The target is a type II toxin-antitoxin system RelE/ParE family toxin from Bacillota.

Target sequence: MTALKMMDNVEKAIMGLAVMPQKCPLVTDERLAMMGYRKLFVKNYIVFFTINEKSKVVDIERILYARRDWRHII

Starting antibody Fv, numbered sequentially along each chain: VH: EVQLVESGAEVKKPGSSVKVSCKASGGFFSFIPISWVRQAPGQGLEWMGRIAGYSRVARYAQKFQGRVTITADESTSTAYMELSSLRSEDTAVYYCAREPLVGYGIGFDYWGQGTTVTVSS VL: QSALTQPASVSGSLGQSVTISCTGTSSDVGFDNYFSWYQQHPGKAPNLMIYDTTRPSGVSNRFSGSKSGNTASLTISGLQAEDEADYYCSSDDLLGTVVFGGGTKLTVL

A model of the two together, with the target as the first chain:
Amino acid sequence: MTALKMMDNVEKAIMGLAVMPQKCPLVTDERLAMMGYRKLFVKNYIVFFTINEKSKVVDIERILYARRDWRHII
Amino acid sequence: EVQLVESGAEVKKPGSSVKVSCKASGGFFSFIPISWVRQAPGQGLEWMGRIAGYSRVARYAQKFQGRVTITADESTSTAYMELSSLRSEDTAVYYCAREPLVGYGIGFDYWGQGTTVTVSS
Amino acid sequence: QSALTQPASVSGSLGQSVTISCTGTSSDVGFDNYFSWYQQHPGKAPNLMIYDTTRPSGVSNRFSGSKSGNTASLTISGLQAEDEADYYCSSDDLLGTVVFGGGTKLTVL
Repeated sequence: MTALKMMDNVEKAIMGLAVMPQKCPLVTDERLAMMGYRKLFVKNYIVFFTINEKSKVVDIERILYARRDWRHII
Repeated sequence: EVQLVESGAEVKKPGSSVKVSCKASGGFFSFIPISWVRQAPGQGLEWMGRIAGYSRVARYAQKFQGRVTITADESTSTAYMELSSLRSEDTAVYYCAREPLVGYGIGFDYWGQGTTVTVSS
Repeated sequence: QSALTQPASVSGSLGQSVTISCTGTSSDVGFDNYFSWYQQHPGKAPNLMIYDTTRPSGVSNRFSGSKSGNTASLTISGLQAEDEADYYCSSDDLLGTVVFGGGTKLTVL
């Protein structure tokens, strides 16, 4: 998969967070989970985000190229 | 080929501000996270902050919170770091650096050439 | 994490091996620390040598990284004159901040 196609996939997945972003799991770290940090895996990328429930805004906190094994530990 | 080219050296007076630019080549700028790292003469490296790819949310080291602003201009593929209320101890080389877009890892795989900022009265 | 401790200097003879340590504390926010190592020659930008325990493409296989608890180690085997430089570790807890160690000057004897 080319880098351009991977970025497009990441962008489309982020736009999909407009619908029920709460379905994405919280991160495994208890402190950050209590702050509402959630994760979304898109191929080789992980997207970290939070949800502002009052404004209904999804804040993208970090997009990071991730190892495949992180799916089970982050 | 990825390159990060920074703006030229600056000489500033105490109390003023400096804004350093970092132009990225190689495409995909909107997804490239950019960090700023400084190094005072004879001293070590010091992370100042990062602007995320895509969302362009910035996060700063506590030491610089309130004095540093990191931004990006998508139309010119350029990141900026502005440091205000300059003091003599802000004299340093300021580097921009990025994380990998593809392949595995964290860390800074590409660095700008560095911008020397001198703060003197 | 507030600080990473590195020795101020290490030395080794040509052809020998040297190990540089980097000790931090447990992450206060986010996940386990992910350590990176950088080489810096005078007047130059840092160069990434190791991320976590992996060597990036293009970096000599004489460089290796390891981690145990909150201590990362960079080992350079077969020391060469051009290895004489400053070496920095850093930590990244994925959502928090990046912290650099104070740096280690390697002298090749």

All complexes here are computer models, and the binding outcomes drawn from them are predicted rather than measured.

## Design 1: Proline in CDR-L3

Light-chain L95 rests against target L32, Y37 and F48. What happens with L95P?

Result: The design ranks worse than the start, which is kept. No reliable binding pose emerges. Proline probably cannot reach into this hydrophobic patch as leucine does, and its ring may also distort the loop.

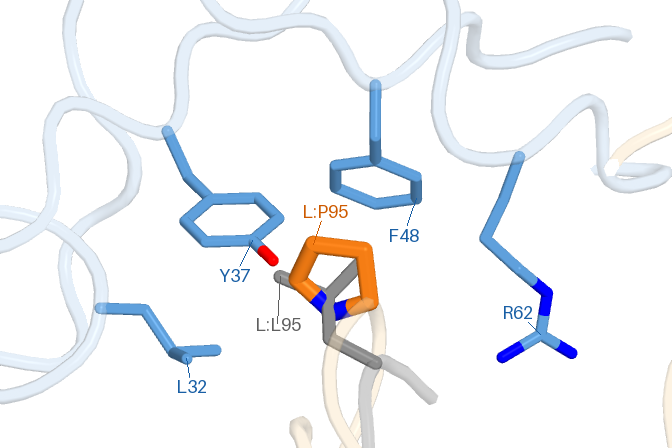
Light-chain L95P, with the old side chain in gray, the new one in orange, and target L32, Y37, F48 and R62 in blue. In every panel, a dashed line is a polar contact in that particular model; the text goes by what most predictions agree on, which may be fewer bonds.

## Design 2: Isoleucine in CDR-L3

How does light-chain L95I fare at the same spot?

Result: It ranks better and becomes the best design so far. Isoleucine keeps leucine's contacts with target L32, Y37 and F48, while heavy-chain R50 gains a hydrogen bond to the backbone of target E61. A hydrophobic side chain of the same size but different branching may seat the antibody more favorably.

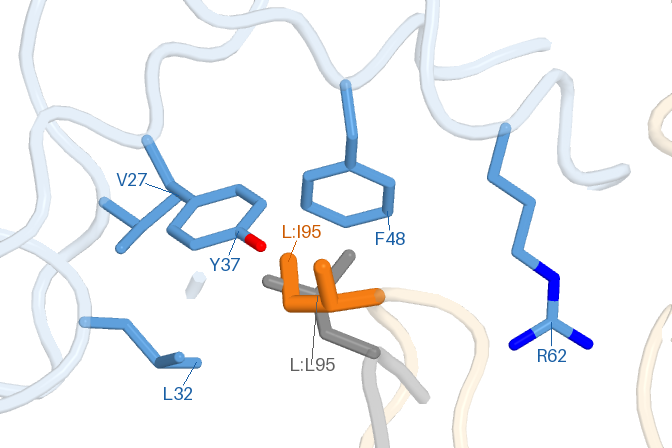
Light-chain L95I beside target V27, L32, Y37, F48 and R62.

## Design 3: Glycine in CDR-H2

What does heavy-chain Y54G do?

Result: This change ranks far worse than design 2 and is dropped. The tyrosine lies against target E11, I14 and I63, spanning a helix and a strand, whereas the glycine variant cannot be placed with confidence. Losing that broad ring and loosening the backbone are both plausible causes.

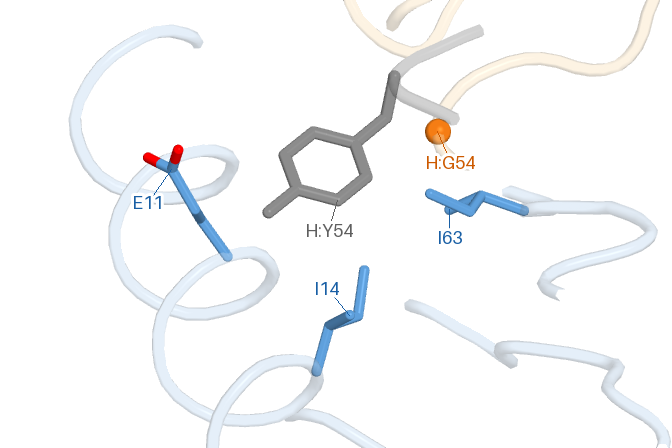
Heavy-chain Y54G beside target E11, I14 and I63.

## Design 4: CDR-H2 and CDR-L1

Where does heavy-chain V57I + light-chain Y34L land?

Result: The pair ranks better than design 2, and both changes carry forward. Heavy-chain V57 only grazes target I60 and E61, while the larger isoleucine settles against target D59. Light-chain L34 meets target W70 as the tyrosine did, so that contact does not require an aromatic ring. The added packing may help, but neither change is tested alone.

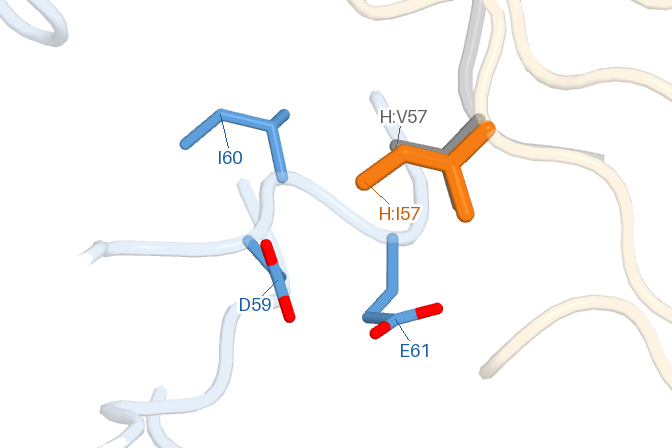
Heavy-chain V57I beside target D59, I60 and E61.

## Design 5: Exchanging rings

Suppose aromatic residues are swapped for other aromatics. How does heavy-chain F28Y + Y54H compare?

Result: It ranks far worse, leaving design 4 in place. Beforehand, F28 in CDR-H1 contacts target A3 and L4, and Y54 in CDR-H2 covers target E11, I14 and I63. Afterward, the pose is uncertain. More polar rings may suit these largely nonpolar contacts poorly, though either change could be responsible.

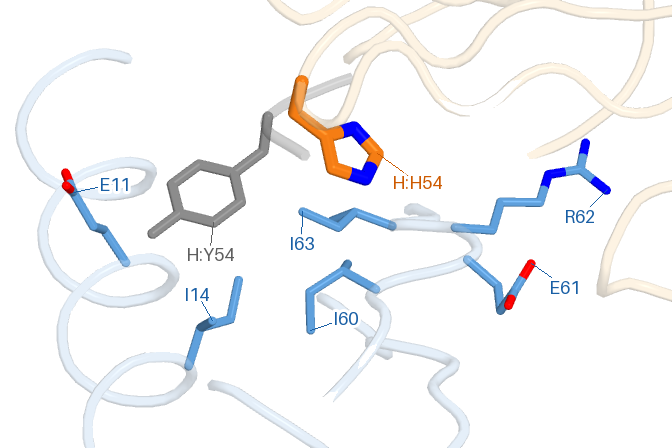
Heavy-chain Y54H with target E11, I14 and I60 through I63.

## Design 6: Serine in CDR-L3

What follows when light-chain D93S removes a negative charge?

Result: The variant ranks worse than design 4 and is set aside. Aspartate forms a salt bridge with target R31, but serine finds no lasting partner. Heavy-chain R50 also loses its hydrogen bond to the target E61 backbone. Light-chain L94 picks up contact with target L64, apparently too little to offset these polar losses.

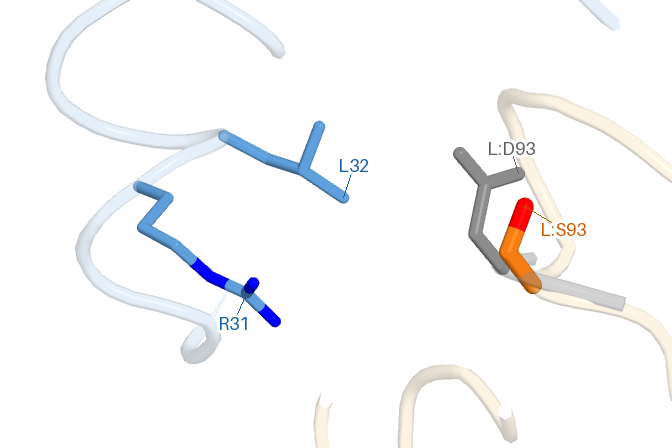
Light-chain D93S beside target R31 and L32.

## Design 7: CDR-H1 and CDR-H2

What would you expect of heavy-chain F31Q + S55M?

Result: Together they rank far worse, so design 4 stays. There, heavy-chain F31 leans on target M7, and heavy-chain S55 sits against target I60 and hydrogen bonds to its backbone. The variant has no trustworthy pose. Glutamine gives up a nonpolar ring and methionine gives up a small hydroxyl, and either loss could matter.

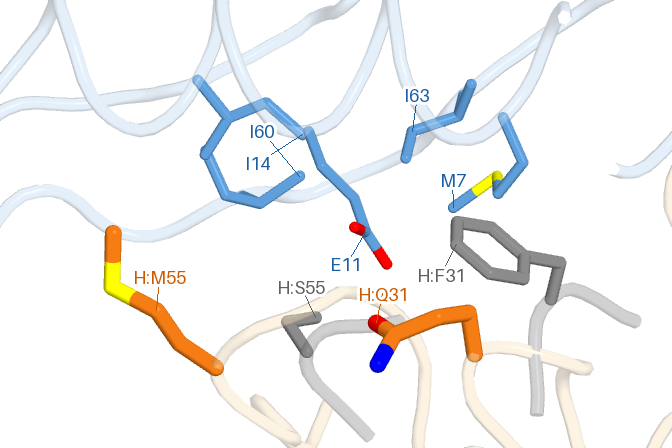
Heavy-chain F31Q + S55M with target M7, E11, I14, I60 and I63.

## Design 8: A pair in CDR-H3

How about heavy-chain L101I + I106D?

Result: Against design 4 this ranks far worse, and the pair is dropped. Heavy-chain L101 touches target M7 and uses its backbone to hydrogen bond with target Y45, while heavy-chain I106 brushes target R62 and L64. The new complex is too uncertain to show contacts. A charge near target L64 may be costly to bury, but this design cannot separate the changes.

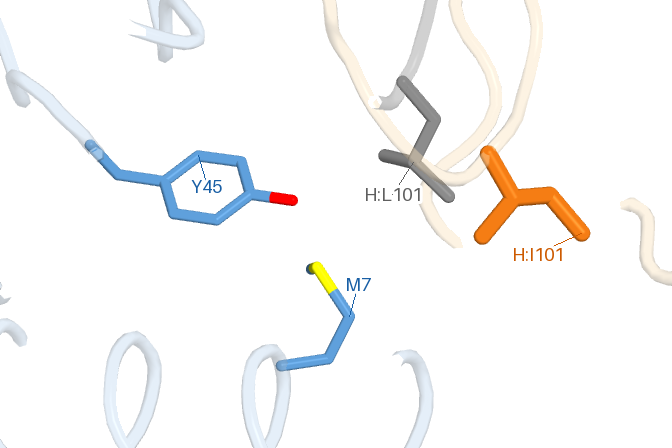
Heavy-chain L101I beside target M7 and Y45.

## Design 9: Changes across both chains

What comes of heavy-chain L101I + Y104W combined with light-chain D32Y + T54N?

Result: The combination ranks better than design 4 and is now the best design so far. Heavy-chain I101 keeps the backbone hydrogen bond to target Y45 but leaves target M7. Heavy-chain W104 lies against target A66, R67 and W70, where tyrosine only skimmed W70.

Light-chain Y32, replacing an aspartate with no stable contact, hydrogen bonds to the backbone of target T28 and D29 and rests on D29 and I74. Light-chain N54 merely grazes target R67, losing threonine's hydrogen bond. No single change can claim the gain, but tolerance of L101I here points to I106D as the likelier problem in design 8.

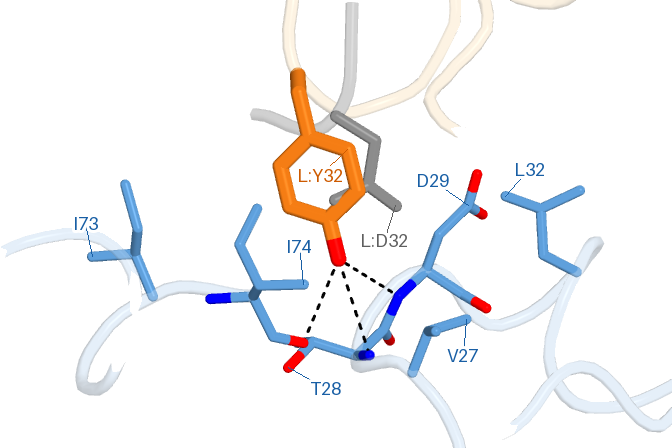
Light-chain D32Y with target V27, T28, D29, L32, I73 and I74.

## Design 10: CDR-H3 and CDR-L1

Heavy-chain W104Y + light-chain Y32D restores the earlier residues at these positions. Which way does the ranking move?

Result: The design ranks better than design 9 and takes its place. Heavy-chain Y104 gives up the tryptophan's packing and just brushes target Y65, and light-chain D32 holds none of the tyrosine's contacts. Meanwhile, light-chain F31 shifts from target T28 and D29 to L64, W70 and I73.

That more hydrophobic setting may suit phenylalanine well enough to outweigh the losses. Heavy-chain L101I + light-chain T54N are now the only differences from design 4, so that pair improves the ranking, although its contacts do not explain why.

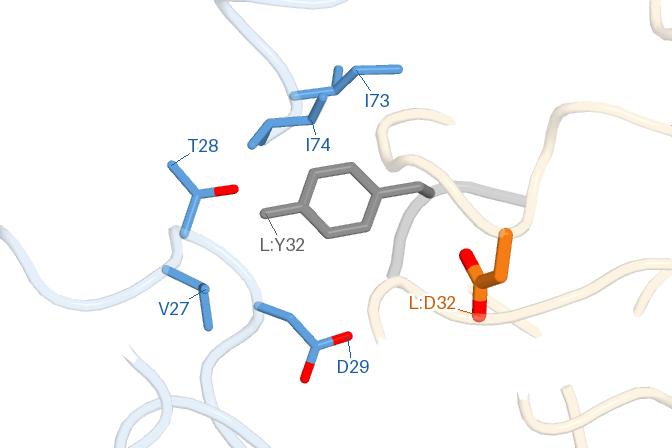
Light-chain Y32D with target V27, T28, D29, I73 and I74.

## Design 11: Methionines in the heavy chain

What is the effect of heavy-chain S55M + G105M?

Result: It ranks far worse, and design 10 is retained. Heavy-chain S55 hydrogen bonds to the target I60 backbone, and heavy-chain G105 pairs backbone to backbone with target Y65. With the methionines, no dependable pose is found. Such close approaches probably leave little room for long side chains. S55M also appears in design 7, but never alone.

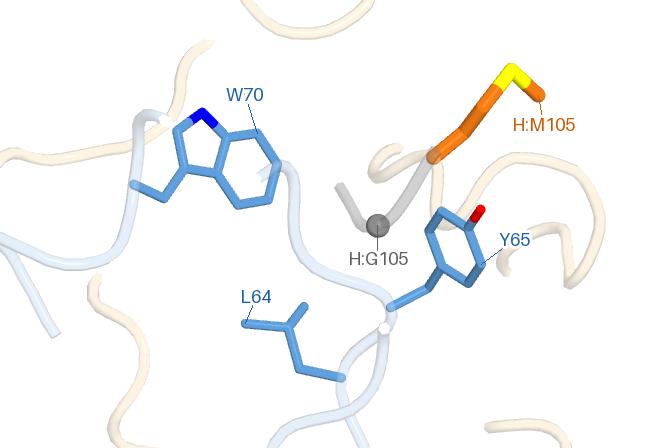
Heavy-chain G105M, laid onto the earlier design's pose, with target L64, Y65 and W70.

## Design 12: CDR-H1 and CDR-L3

Does heavy-chain F28L + light-chain G96I move the design up or down?

Result: Down, ranking far worse than design 10, so neither is kept. Heavy-chain L28 still meets target A3 and L4, and light-chain I96 reaches target Y37, where glycine only grazed target R62. Light-chain L94 and I95 gain contact with target L64 and F48, respectively.

However, heavy-chain R50 loses its hydrogen bond to the target E61 backbone, and light-chain F31 comes away from target L64 and W70. The new packing seems to come at the expense of the wider fit, with neither change isolated as the cause.

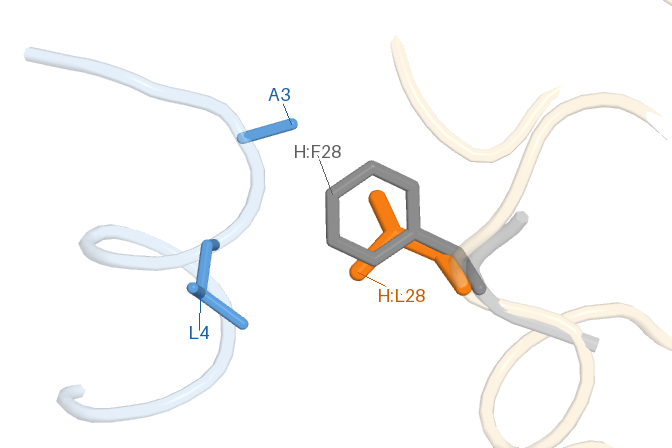
Heavy-chain F28L beside target A3 and L4.

## Design 13: Several loops at once

How does heavy-chain F31P + Y104F do alongside light-chain L34N + I95V?

Result: The set ranks far worse than design 10 and is discarded. Before the changes, heavy-chain F31 contacts target M7 and heavy-chain Y104 skims target Y65. Light-chain L34 rests on target W70 and I73, and light-chain I95 on target L32 and Y37. The new pose is unresolved. Trimming hydrophobic surface at several sites is a likely cause, but individual effects cannot be told apart.

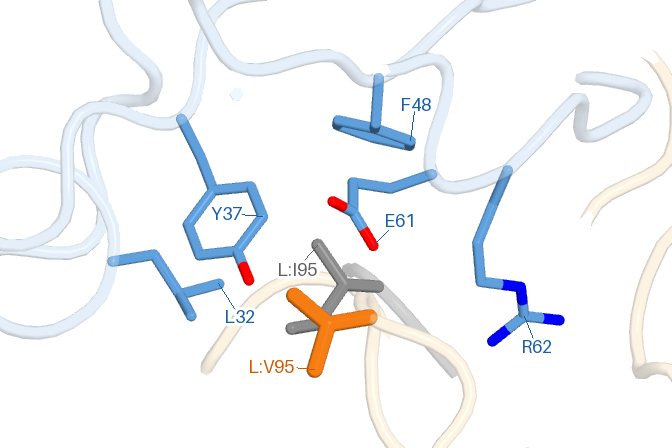
Light-chain I95V with target L32, Y37, F48, E61 and R62.

## Design 14: Proline in CDR-H3

What happens with heavy-chain I101P?

Result: This single change ranks far worse, and design 10 stands. Isoleucine's backbone hydrogen bond to target Y45 disappears, and proline makes no persistent contact. Its missing amide hydrogen or its rigid ring could explain that. Heavy-chain V102 gains contact with target M7 and Y45, but heavy-chain F28 loses target A3, heavy-chain I106 loses target W70, and light-chain F31 loses target L64.

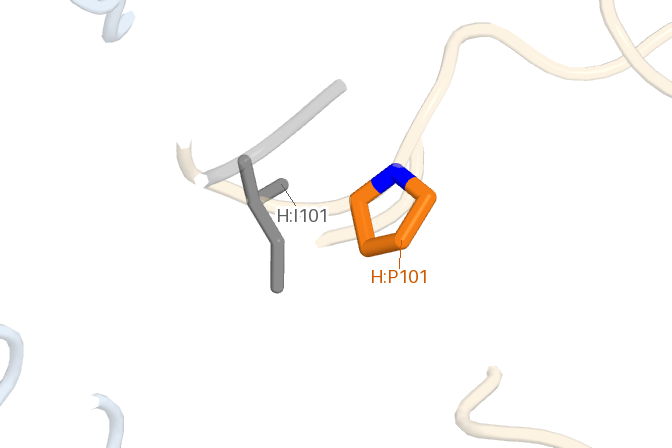
Heavy-chain I101P, with no target residue near enough to be drawn.

## Design 15: Tyrosine in CDR-H3

And how does the neighboring change, heavy-chain V102Y, compare?

Result: It ranks worse than design 10 and is not adopted. Valine lightly touches target A3, Y45 and Y65, and tyrosine only brushes Y45 and Y65. The larger ring adds no firm packing, though these faint contacts do not really account for the drop.

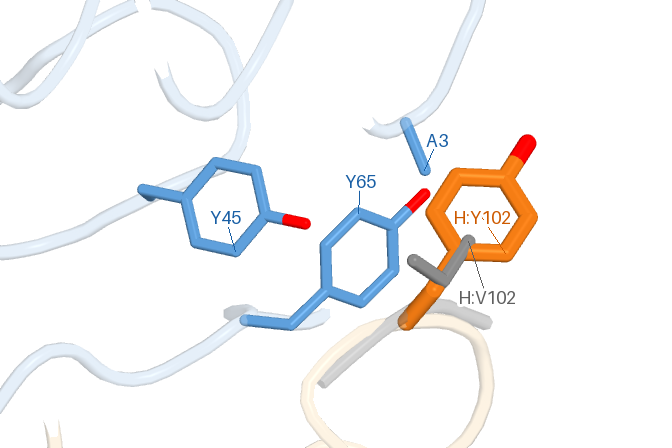
Heavy-chain V102Y beside target A3, Y45 and Y65.

## What the target wants

Design 10 is the best overall and ranks far better than the start, with a confidently predicted interface. It carries heavy-chain V57I + L101I and light-chain Y34L + T54N + L95I.

Its sequence: VH: EVQLVESGAEVKKPGSSVKVSCKASGGFFSFIPISWVRQAPGQGLEWMGRIAGYSRIARYAQKFQGRVTITADESTSTAYMELSSLRSEDTAVYYCAREPIVGYGIGFDYWGQGTTVTVSS VL: QSALTQPASVSGSLGQSVTISCTGTSSDVGFDNLFSWYQQHPGKAPNLMIYDTNRPSGVSNRFSGSKSGNTASLTISGLQAEDEADYYCSSDDLIGTVVFGGGTKLTVL

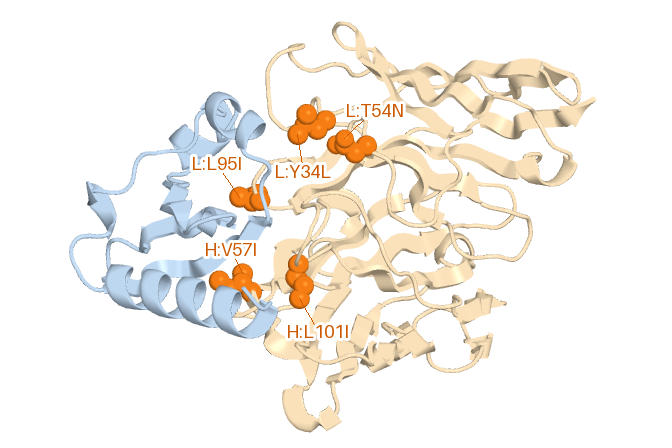
The whole final complex, with the target in pale blue, the antibody in pale orange, and side chains that differ from the start as orange spheres.

The predictions favor aromatic rings against the target's helical residues: heavy-chain F28 at target A3 and L4, heavy-chain F31 at target M7 and, most clearly, heavy-chain Y54 at target E11 and I14. They favor hydrophobic packing elsewhere too, with light-chain L94 and I95 around target L32, light-chain F31 and L34 on target W70 and I73, and heavy-chain I57 against target D59.

The favored polar contacts include salt bridges from light-chain D93 to target R31, from heavy-chain E99 and light-chain D92 to target R62, and from heavy-chain R59 to target E61, though only the first is tested. Hydrogen bonds involving backbone atoms link heavy-chain R50, S55, I101 and G105 to target E61, I60, Y45 and Y65, respectively, and small residues appear to suit heavy-chain 55 and 105.

The predictions disfavor proline at light-chain 95 or heavy-chain 101, glycine at heavy-chain 54, serine at light-chain 93, tyrosine at heavy-chain 102 and probably aspartate at heavy-chain 106. They also disfavor added bulk that gains local contacts while drawing light-chain F31 off its hydrophobic patch.